Designing a nanobody against a Bacteroidota thioesterase family protein

The surface this nanobody covers is a helix near the target's C-terminus, together with the loop leading into it and a second loop alongside. It mixes hydrophobic side chains with acidic and polar ones. The target is a thioesterase family protein from Bacteroidota, and the sequence used here may be just one domain of it.

Target sequence: MQRNRIQFTKPFQFEMQIPVRISDINYGGHVGNDSILSILHECRLNWLKQWNYTEMNAAGVGLIMADSAIQYRAEAFHGDILRAQLYVDEIGPMMFNIFYKLSAMRDAQPIDIVYARTCMVCFDYQQRTKTEIPVQLLEKLTK

Starting nanobody: DVQLQASGGGSVQAGGSLRLSCVASQNRTTLKLVGWYRQVPGSQRERVALIFKDLRLYAGSVEGRFTISRDNAKNSIYLQMNNLKPEDSAVYYCRADNDDDYWGQGTQVTVSS

Predicted complex (target, then binder):
């Protein structure tokens, strides 16, 4: 039976480096699964920051994560510097998906750590409802 | 300045089809974002369909029934509306955004049961 796999079909449009911190490490001595979501979140926030956006205000709307999928490829350890890359795809009228790759360099070799996808929904905090993606945000999502 | 002229509205029975057209008055202006919106009296204008770059986005209520298209040579935008329902009755407005936001004056669509 074939598993659903995250496949990257577009060039990454943003990247940054995120050092693994000791607080990311679980009892087993590697980056914990809950820490991966926090690392993806850090990447997403910095991606928005390049336009002075936040998740509370991206072109006038909020962004809420409706779901996520994470594929663990290899373990990461304290001392790693993760290359976090993302791109946007699968854009609907009120939501879009972000695709992420986390990788590390070990002995001058790139190692894939995580493939991930998060579904982001545009939200109007005043009316507390989902809302359409604003045109200004669409311009950024489709760079 | 861009002036948009919408046309193609009318009355039709449920299950019927209409095709709306919107022509820009100045053919030299490149239309970056184009779309169709609709408004029922007493309600806010709602986005129906949008073309932005490669994307065609539809409201959930019209997905699979309406098709937005454009002809860049004629600076024209179209909305093919199939399987029309009484709930689709509204004034339909075309929109274009090319540094400034432009709206057509609207065309009435009335769908009777």
């Amino acid at each position: 039976m074939q598993r659903n796999r995250i496949q990257f079909t577009k060039p990454f449009q943003f990247e940054m480096q995120i050092p693994v911190r000791i607080s990311d490490i679980n009892y087993g001595g590697h980056v914990g699964n809950d820490s991966i979501l926090s690392i993806l979140h850090e990447c997403r926030l910095n991606w928005l920051k390049q336009w002075n956006y936040t998740e509370m205000n991206a072109a006038g709307v909020g962004l809420i994560m409706a779901d996520s999928a994470i594929q663990y490829r290899a373990e990461a350890f304290h001392g790693d510097i993760l290359r976090a890359q993302l791109y946007v795809d699968e854009i609907g009228p009120m939501m879009f998906n972000i695709f992420y790759k986390l990788s590390a360099m070990r002995d001058a070799q790139p190692i894939d750590i995580v493939y991930a996808r998060t579904c982001m929904v545009c939200f109007d905090y005043q009316q507390r409802t989902k809302t359409e993606i604003p045109v200004q945000l669409l311009e950024k999502l489709t760079k | 300045d861009v002036q948009l002229q919408a046309s193609g509205g009318g009355s039709v029975q449920a299950g019927g089809s209409l095709r709306l057209s919107c022509v820009a008055s100045q053919n030299r202006t490149t239309l970056k974002l184009v779309g169709w919106y609709r408004q029922v009296p007493g309600s806010q204008r709602e986005r129906v369909a949008l073309i932005f770059k490669d994307l065609r986005l539809y409201a959930g209520s019209v997905e699979g029934r309406f098709t937005i298209s454009r002809d860049n040579a004629k600076n024209s935008i179209y909305l093919q509306m199939n399987n029309l329902k009484p709930e689709d009755s509204a004034v339909y407005y075309c929109r274009a955004d090319n540094d400034d936001d432009y709206w057509g004056q609207g065309t009435q669509v009335t769908v009777s049961s």

The structures and binding effects described here are a prediction model's presumably sensible estimates, and none has been measured. Residues are numbered sequentially along each chain, without an antibody numbering scheme.

At the start, the binder's CDR1 meets the helix, with Lys32 forming a salt bridge to target Glu139 and Leu33 resting on target Val135. In CDR2, Phe52 lies across target Leu138, Glu139 and Thr142, while Lys53 hydrogen-bonds to that threonine. Binder Leu55 touches target Ile91 in the neighbouring loop, and binder Leu57 spans target Gly92 and Leu138. From the framework, Arg47 pairs with target Glu132 and hydrogen-bonds to the backbone of target Ile133.

Each candidate is built on, and compared with, the working design, meaning the best one so far.

1. What does Lys53Ala/Asp97His do to the starting design? Result: It ranks far worse and is set aside. Alanine cannot make the side-chain hydrogen bonds that binder Lys53 offers target Thr142, while Asp97, in CDR3, has no stable contact to lose. The candidate cannot be placed reliably on the target, and the two substitutions' effects cannot be separated.

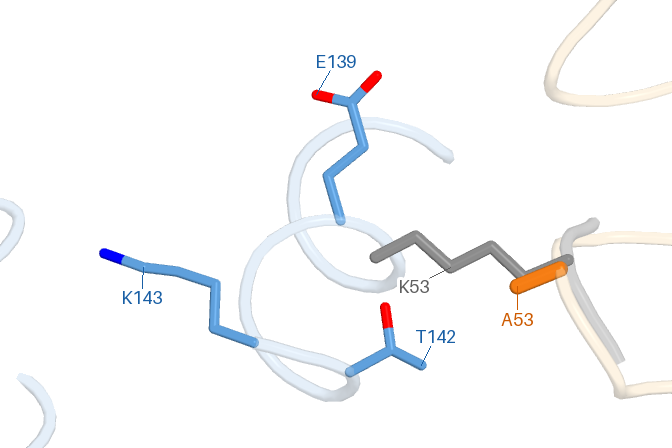
Lys53Ala near target Glu139, Thr142 and Lys143, with the old side chain in gray, the new one in orange and target residues in blue. Dashes in these pictures mark polar contacts in a single prediction; the text counts only contacts that most of the models share.

2. How does Lys32Asn/Leu57Gln fare? Result: It underperforms badly in silico. Asparagine removes the charge that pairs with target Glu139, and glutamine puts a polar amide where leucine meets target Gly92 and Leu138. Either could be costly, but no trustworthy bound structure emerges to show the new contacts.

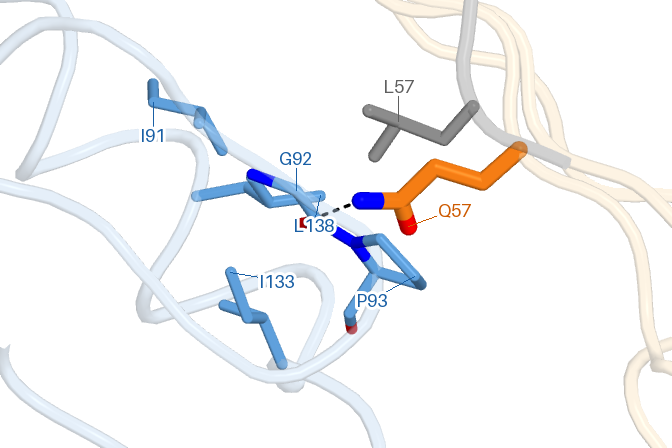
Leu57Gln beside target Ile91, Gly92, Pro93 and Leu138.

3. What about Leu55Trp/Leu57Asn, both in CDR2? Result: This pair ranks far lower, so the starting design stays. The original leucines cover target Ile91, Gly92 and Leu138. Tryptophan is much bulkier and asparagine is polar, so crowding or lost hydrophobic contact may be responsible, though the candidate's position on the target is too uncertain to tell.

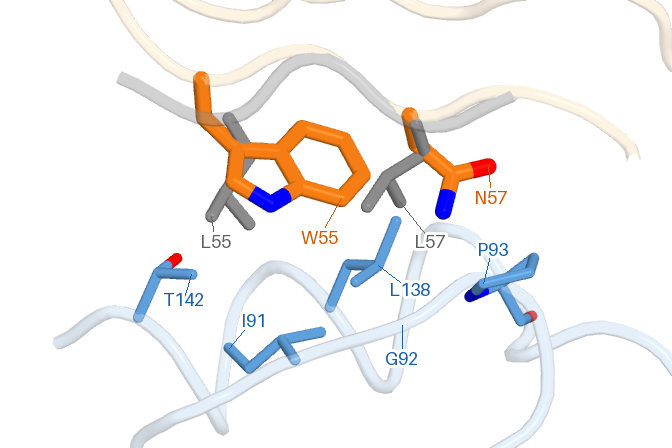
Leu55Trp/Leu57Asn laid onto the earlier design's pose, with target Ile91, Gly92, Pro93, Leu138 and Thr142.

4. What happens with Phe52Leu alone? Result: It ranks better and becomes the working design. Leucine touches target Leu138, Glu139 and Thr142, just as phenylalanine does. Elsewhere, binder Lys53 loses its hydrogen bond to the side chain of target Thr142, and binder Asp97 now sits near the similarly charged target Glu139. Neither shift looks helpful, so the contacts do not explain the gain.

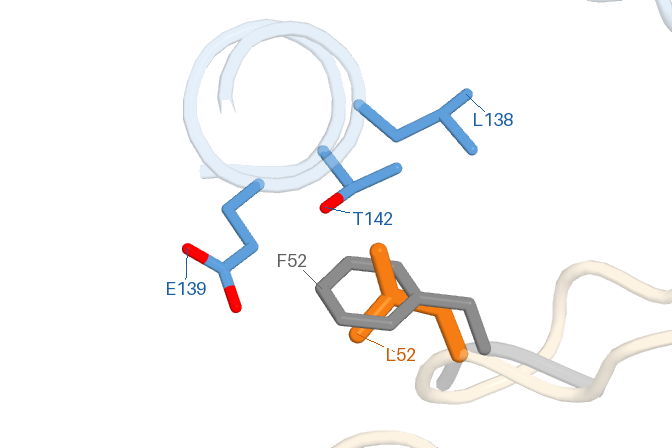
Phe52Leu against target Leu138, Glu139 and Thr142.

5. Where does Leu52Tyr/Leu57Val land? Result: It is predicted to impair binding severely and is dropped. Tyrosine returns a ring to the position facing the target helix, while valine shortens the side chain that reaches target Gly92, Pro93 and Leu138. Lost reach is a plausible cause, but the complex is not modelled with enough confidence to check.

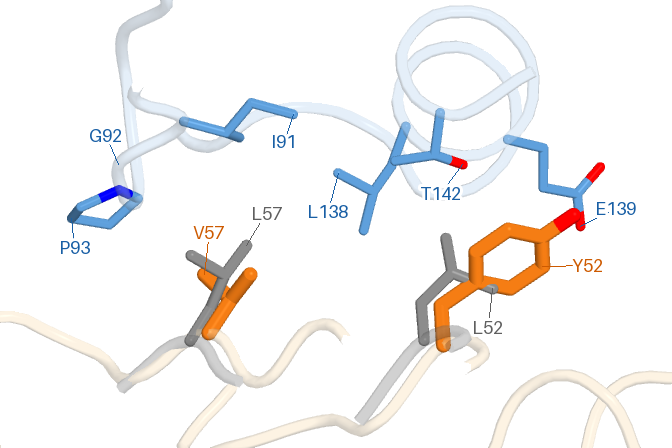
Leu52Tyr/Leu57Val with target Ile91, Gly92, Pro93, Leu138, Glu139 and Thr142.

6. How does Lys53His/Arg95Trp compare? Result: It ranks far worse than the working design. In CDR3, tryptophan settles against target Val135, which arginine only grazes. However, His53 gives up lysine's hydrogen bond to the backbone of target Thr142 and hardly reaches that residue, and binder Leu57 loses touch with target Pro93. These losses may outweigh the new packing, or the large ring may itself fit poorly.

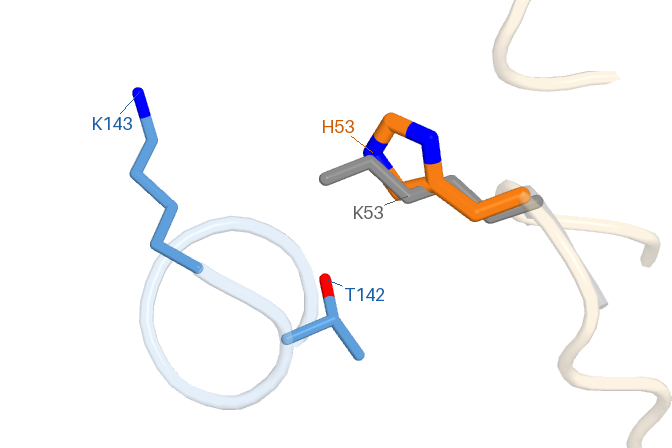
Lys53His beside target Thr142 and Lys143.

7. What comes of Leu33Ile/Asp97Tyr? Result: The candidate outperforms the working design in silico, and both substitutions are carried forward. Ile33 keeps the contact with target Val135 and extends to Leu138 and Glu139. Tyr97 replaces a negative charge near target Glu139 with a ring lying against target Val135 and Gln136.

Around them, binder Lys32 regains its salt bridge and binder Arg95 closes in on target Val135. Binder Leu52 loses contact with target Glu139, which also gains a new acidic neighbour in binder Asp99. Broader coverage of the helix probably explains the improvement, although neither substitution can be credited alone.

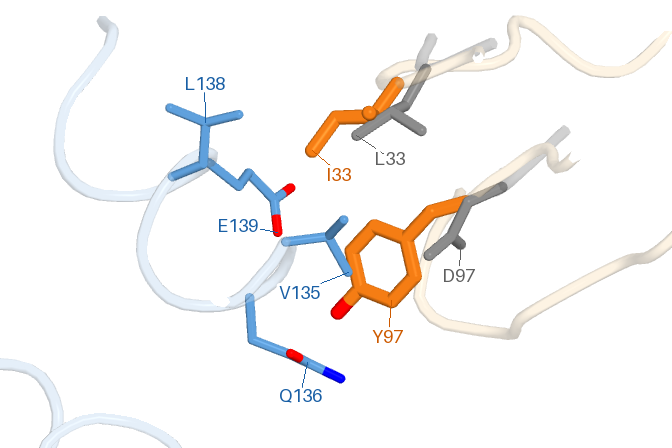
Leu33Ile/Asp97Tyr along target Val135, Gln136, Leu138 and Glu139.

8. What is the effect of Lys32Gly? Result: The ranking is about the same, and the working design keeps lysine. Glycine loses both the packing and the salt bridge with target Glu139. Exposed salt bridges often contribute little because water solvates the separated charges well, which may be the case here.

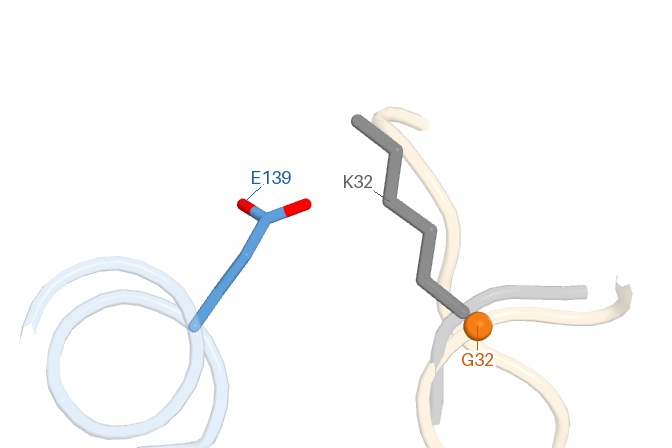
Lys32Gly opposite target Glu139.

9. How does Leu57Val/Tyr58His perform? Result: It ranks far lower and is not kept. Val57 touches target Pro93 in place of Gly92 and Leu138, so this position no longer links the loop to the helix. Binder residue 58 only brushes target Pro93 as either tyrosine or histidine. That makes valine the likelier cause, without clearing histidine.

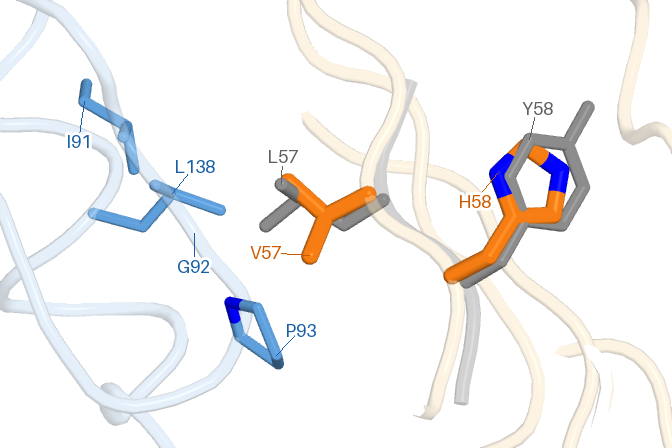
Leu57Val/Tyr58His near target Ile91, Gly92, Pro93 and Leu138.

10. What does Leu57Asn do on its own? Result: It is predicted to impair binding, so leucine stays. Asparagine remains against target Gly92 and adds a hydrogen bond to its backbone, but lets go of target Leu138. Binder Leu50 and Leu55 pick up contact with that leucine. Apparently, neither this nor the new hydrogen bond makes up for a hydrophobic side chain at position 57.

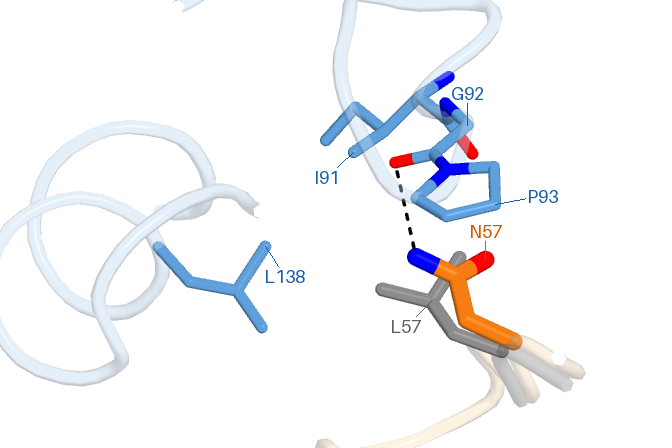
Leu57Asn among target Ile91, Gly92, Pro93 and Leu138.

11. And Leu52Tyr on its own? Result: It ranks about level with the working design and is not adopted. Tyrosine retains the contacts with target Leu138 and Thr142, reaches Glu139 and hydrogen-bonds to Thr142. In exchange, binder Ile33 loses target Glu139 and binder Leu57 loses target Leu138, so gains and losses may cancel. This tolerance also casts suspicion on valine in candidate 5, though the surrounding sequence differs.

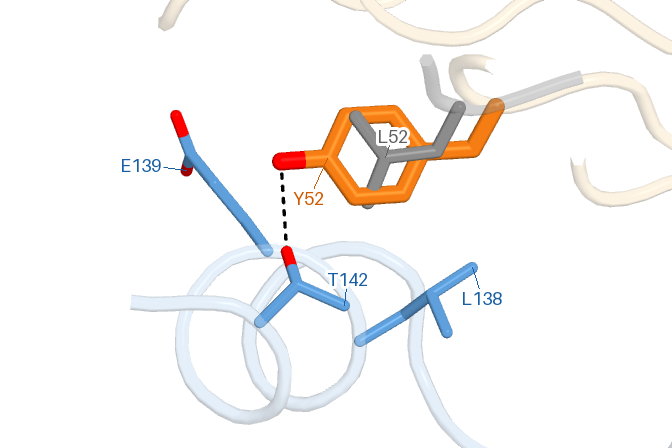
Leu52Tyr facing target Leu138, Glu139 and Thr142.

12. What follows from the charge reversal Arg95Asp? Result: The candidate underperforms in silico, and arginine remains. Arg95 leans on target Val135, whereas the shorter aspartate makes no lasting contact. Binder Ile33 also loses target Glu139, although binder Leu50 gains target Leu138. The cost may come from lost packing, from added negative charge near an acidic surface, or from both.

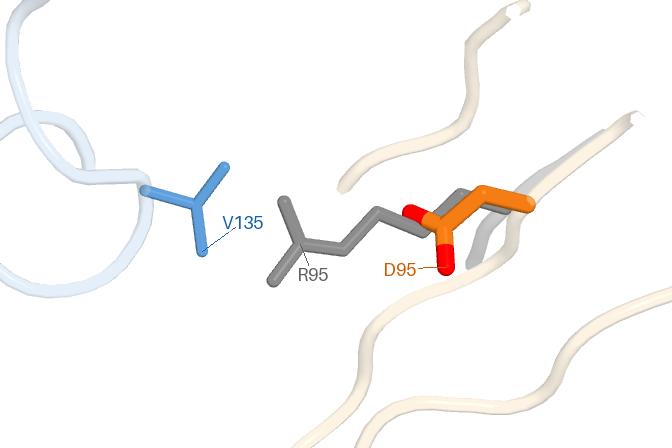
Arg95Asp near target Val135.

13. Where does Leu52Ala/Leu55Ile rank? Result: It ranks higher and becomes the new working design. Despite its size, Ala52 still touches target Leu138 and Thr142. Ile55 keeps the contact with target Ile91 and adds Thr142, against which binder Lys53 now rests too. A smaller residue at 52 may let its neighbours approach the helix, but the substitutions arrive together and their shares are unknown.

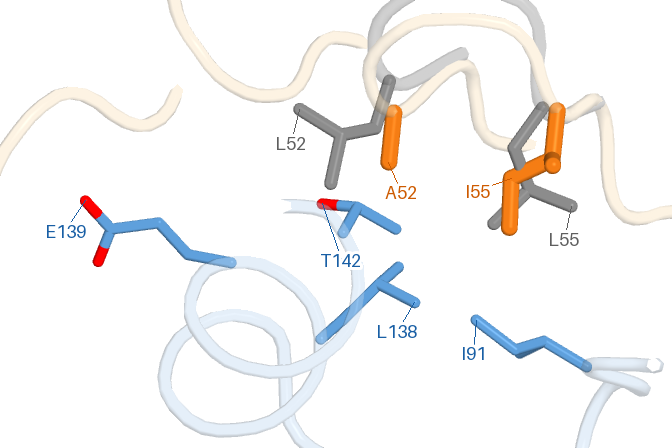
Leu52Ala/Leu55Ile with target Ile91, Leu138, Glu139 and Thr142.

14. What does Ala52Gly/Leu57Tyr bring? Result: Predicted binding is greatly impaired, and the pair is discarded. Glycine loses alanine's contacts with the helix. Tyr57 meets target Pro93 and hydrogen-bonds to Glu132, leaving leucine's site among target Ile91, Gly92 and Leu138. Binder Ile55 trades target Ile91 for Leu138, and binder Lys53 comes off target Thr142. CDR2 packing seems broadly disturbed, whether by glycine's flexibility, tyrosine's bulk or both.

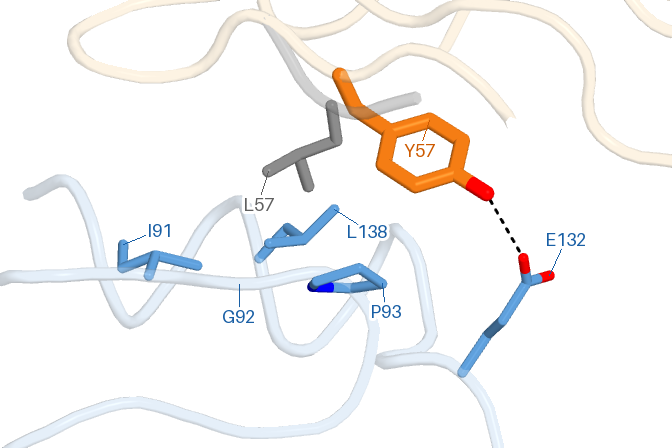
Leu57Tyr with target Ile91, Gly92, Pro93, Glu132 and Leu138.

15. How does the design respond to Ile33Lys? Result: It ranks far worse, so isoleucine is retained. Ile33 sits against target Val135, Leu138 and Glu139. Lysine could in principle pair with the glutamate, but no dependable binding arrangement is found. A likely reason is the cost of burying a charge beside the target's valine and leucine.

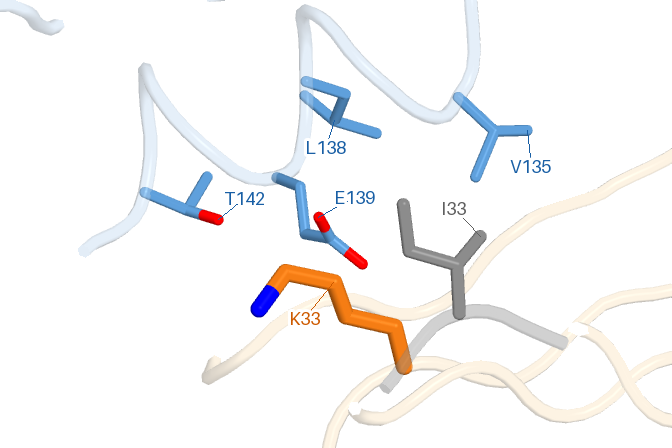
Ile33Lys beside target Val135, Leu138, Glu139 and Thr142.

16. What about Lys32His? Result: Predicted binding is essentially unchanged, and the working design stands. Histidine gives up the salt bridge but still touches target Glu139, reaches Thr142 and Lys143, and hydrogen-bonds to Thr142. Binder Leu57 gains target Pro93, and the backbone of binder Asp99 hydrogen-bonds to target Glu139. Meanwhile, binder Lys53 and Ile55 lose their packing against target Thr142, suggesting that contacts are redistributed with little net benefit.

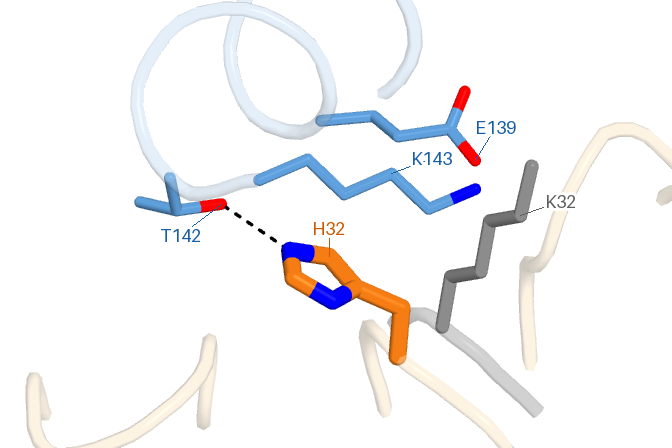
Lys32His near target Glu139, Thr142 and Lys143.

17. How does Ile55Tyr/Asp99Tyr fare? Result: It ranks about the same and is not carried forward. Tyr55 keeps target Ile91 and Thr142, adds packing against Glu90, and hydrogen-bonds to target Lys10, Asp89 and the Glu90 backbone. Tyr99 removes the negative charge near target Glu139 but finds no consistent partner. The new hydrogen bonds may simply replace bonds to water, though opposing effects of the two substitutions are also possible.

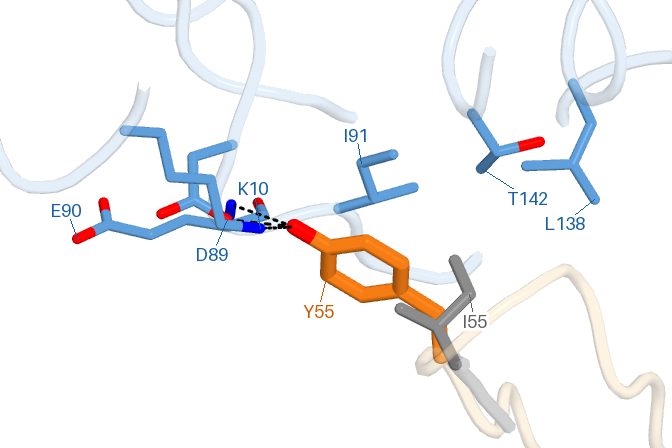
Ile55Tyr with target Lys10, Asp89, Glu90, Ile91 and Thr142.

The best design overall is candidate 13, which ranks far better than the start and has a confidently predicted interface. Relative to the starting nanobody, it carries Leu33Ile/Phe52Ala/Leu55Ile/Asp97Tyr.

Final nanobody: DVQLQASGGGSVQAGGSLRLSCVASQNRTTLKIVGWYRQVPGSQRERVALIAKDIRLYAGSVEGRFTISRDNAKNSIYLQMNNLKPEDSAVYYCRAYNDDDYWGQGTQVTVSS

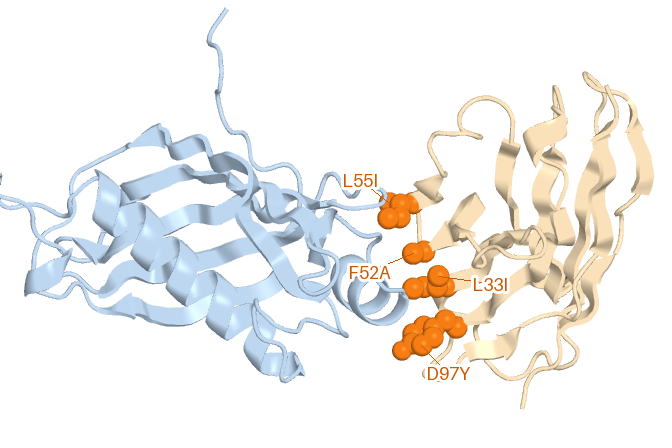
The whole final complex, with the target in pale blue, the binder in pale orange and side chains that differ from the start as orange spheres.

For this target, the predictions favor hydrophobic coverage of Val135 and Leu138 on the helix and of Ile91 and Gly92 on the adjacent loop. Binder positions 33 and 57 appear central, with isoleucine at 33 lying along the helix and leucine at 57 joining helix to loop. Every candidate that replaces Leu57 ranks lower, although only asparagine is tested alone.

Around that core, the favored binder has Tyr97 and Arg95 over target Val135, and Ala52 paired with Ile55 near target Thr142. Position 52 accepts a range of sizes, and position 32 does about as well without its salt bridge. Binder Lys53 is replaced only in pairs, both of which rank far lower, and binder Arg47 holds target Glu132 and Ile133 but is never tested.

The predictions argue against lysine at 33, aspartate at 95, a polar residue at 57 and, less certainly, a shorter or aromatic one there or glycine at 52. No candidate improves its ranking by adding a hydrogen bond from a substituted side chain, so they favor preserving the hydrophobic fit before seeking new polar contacts.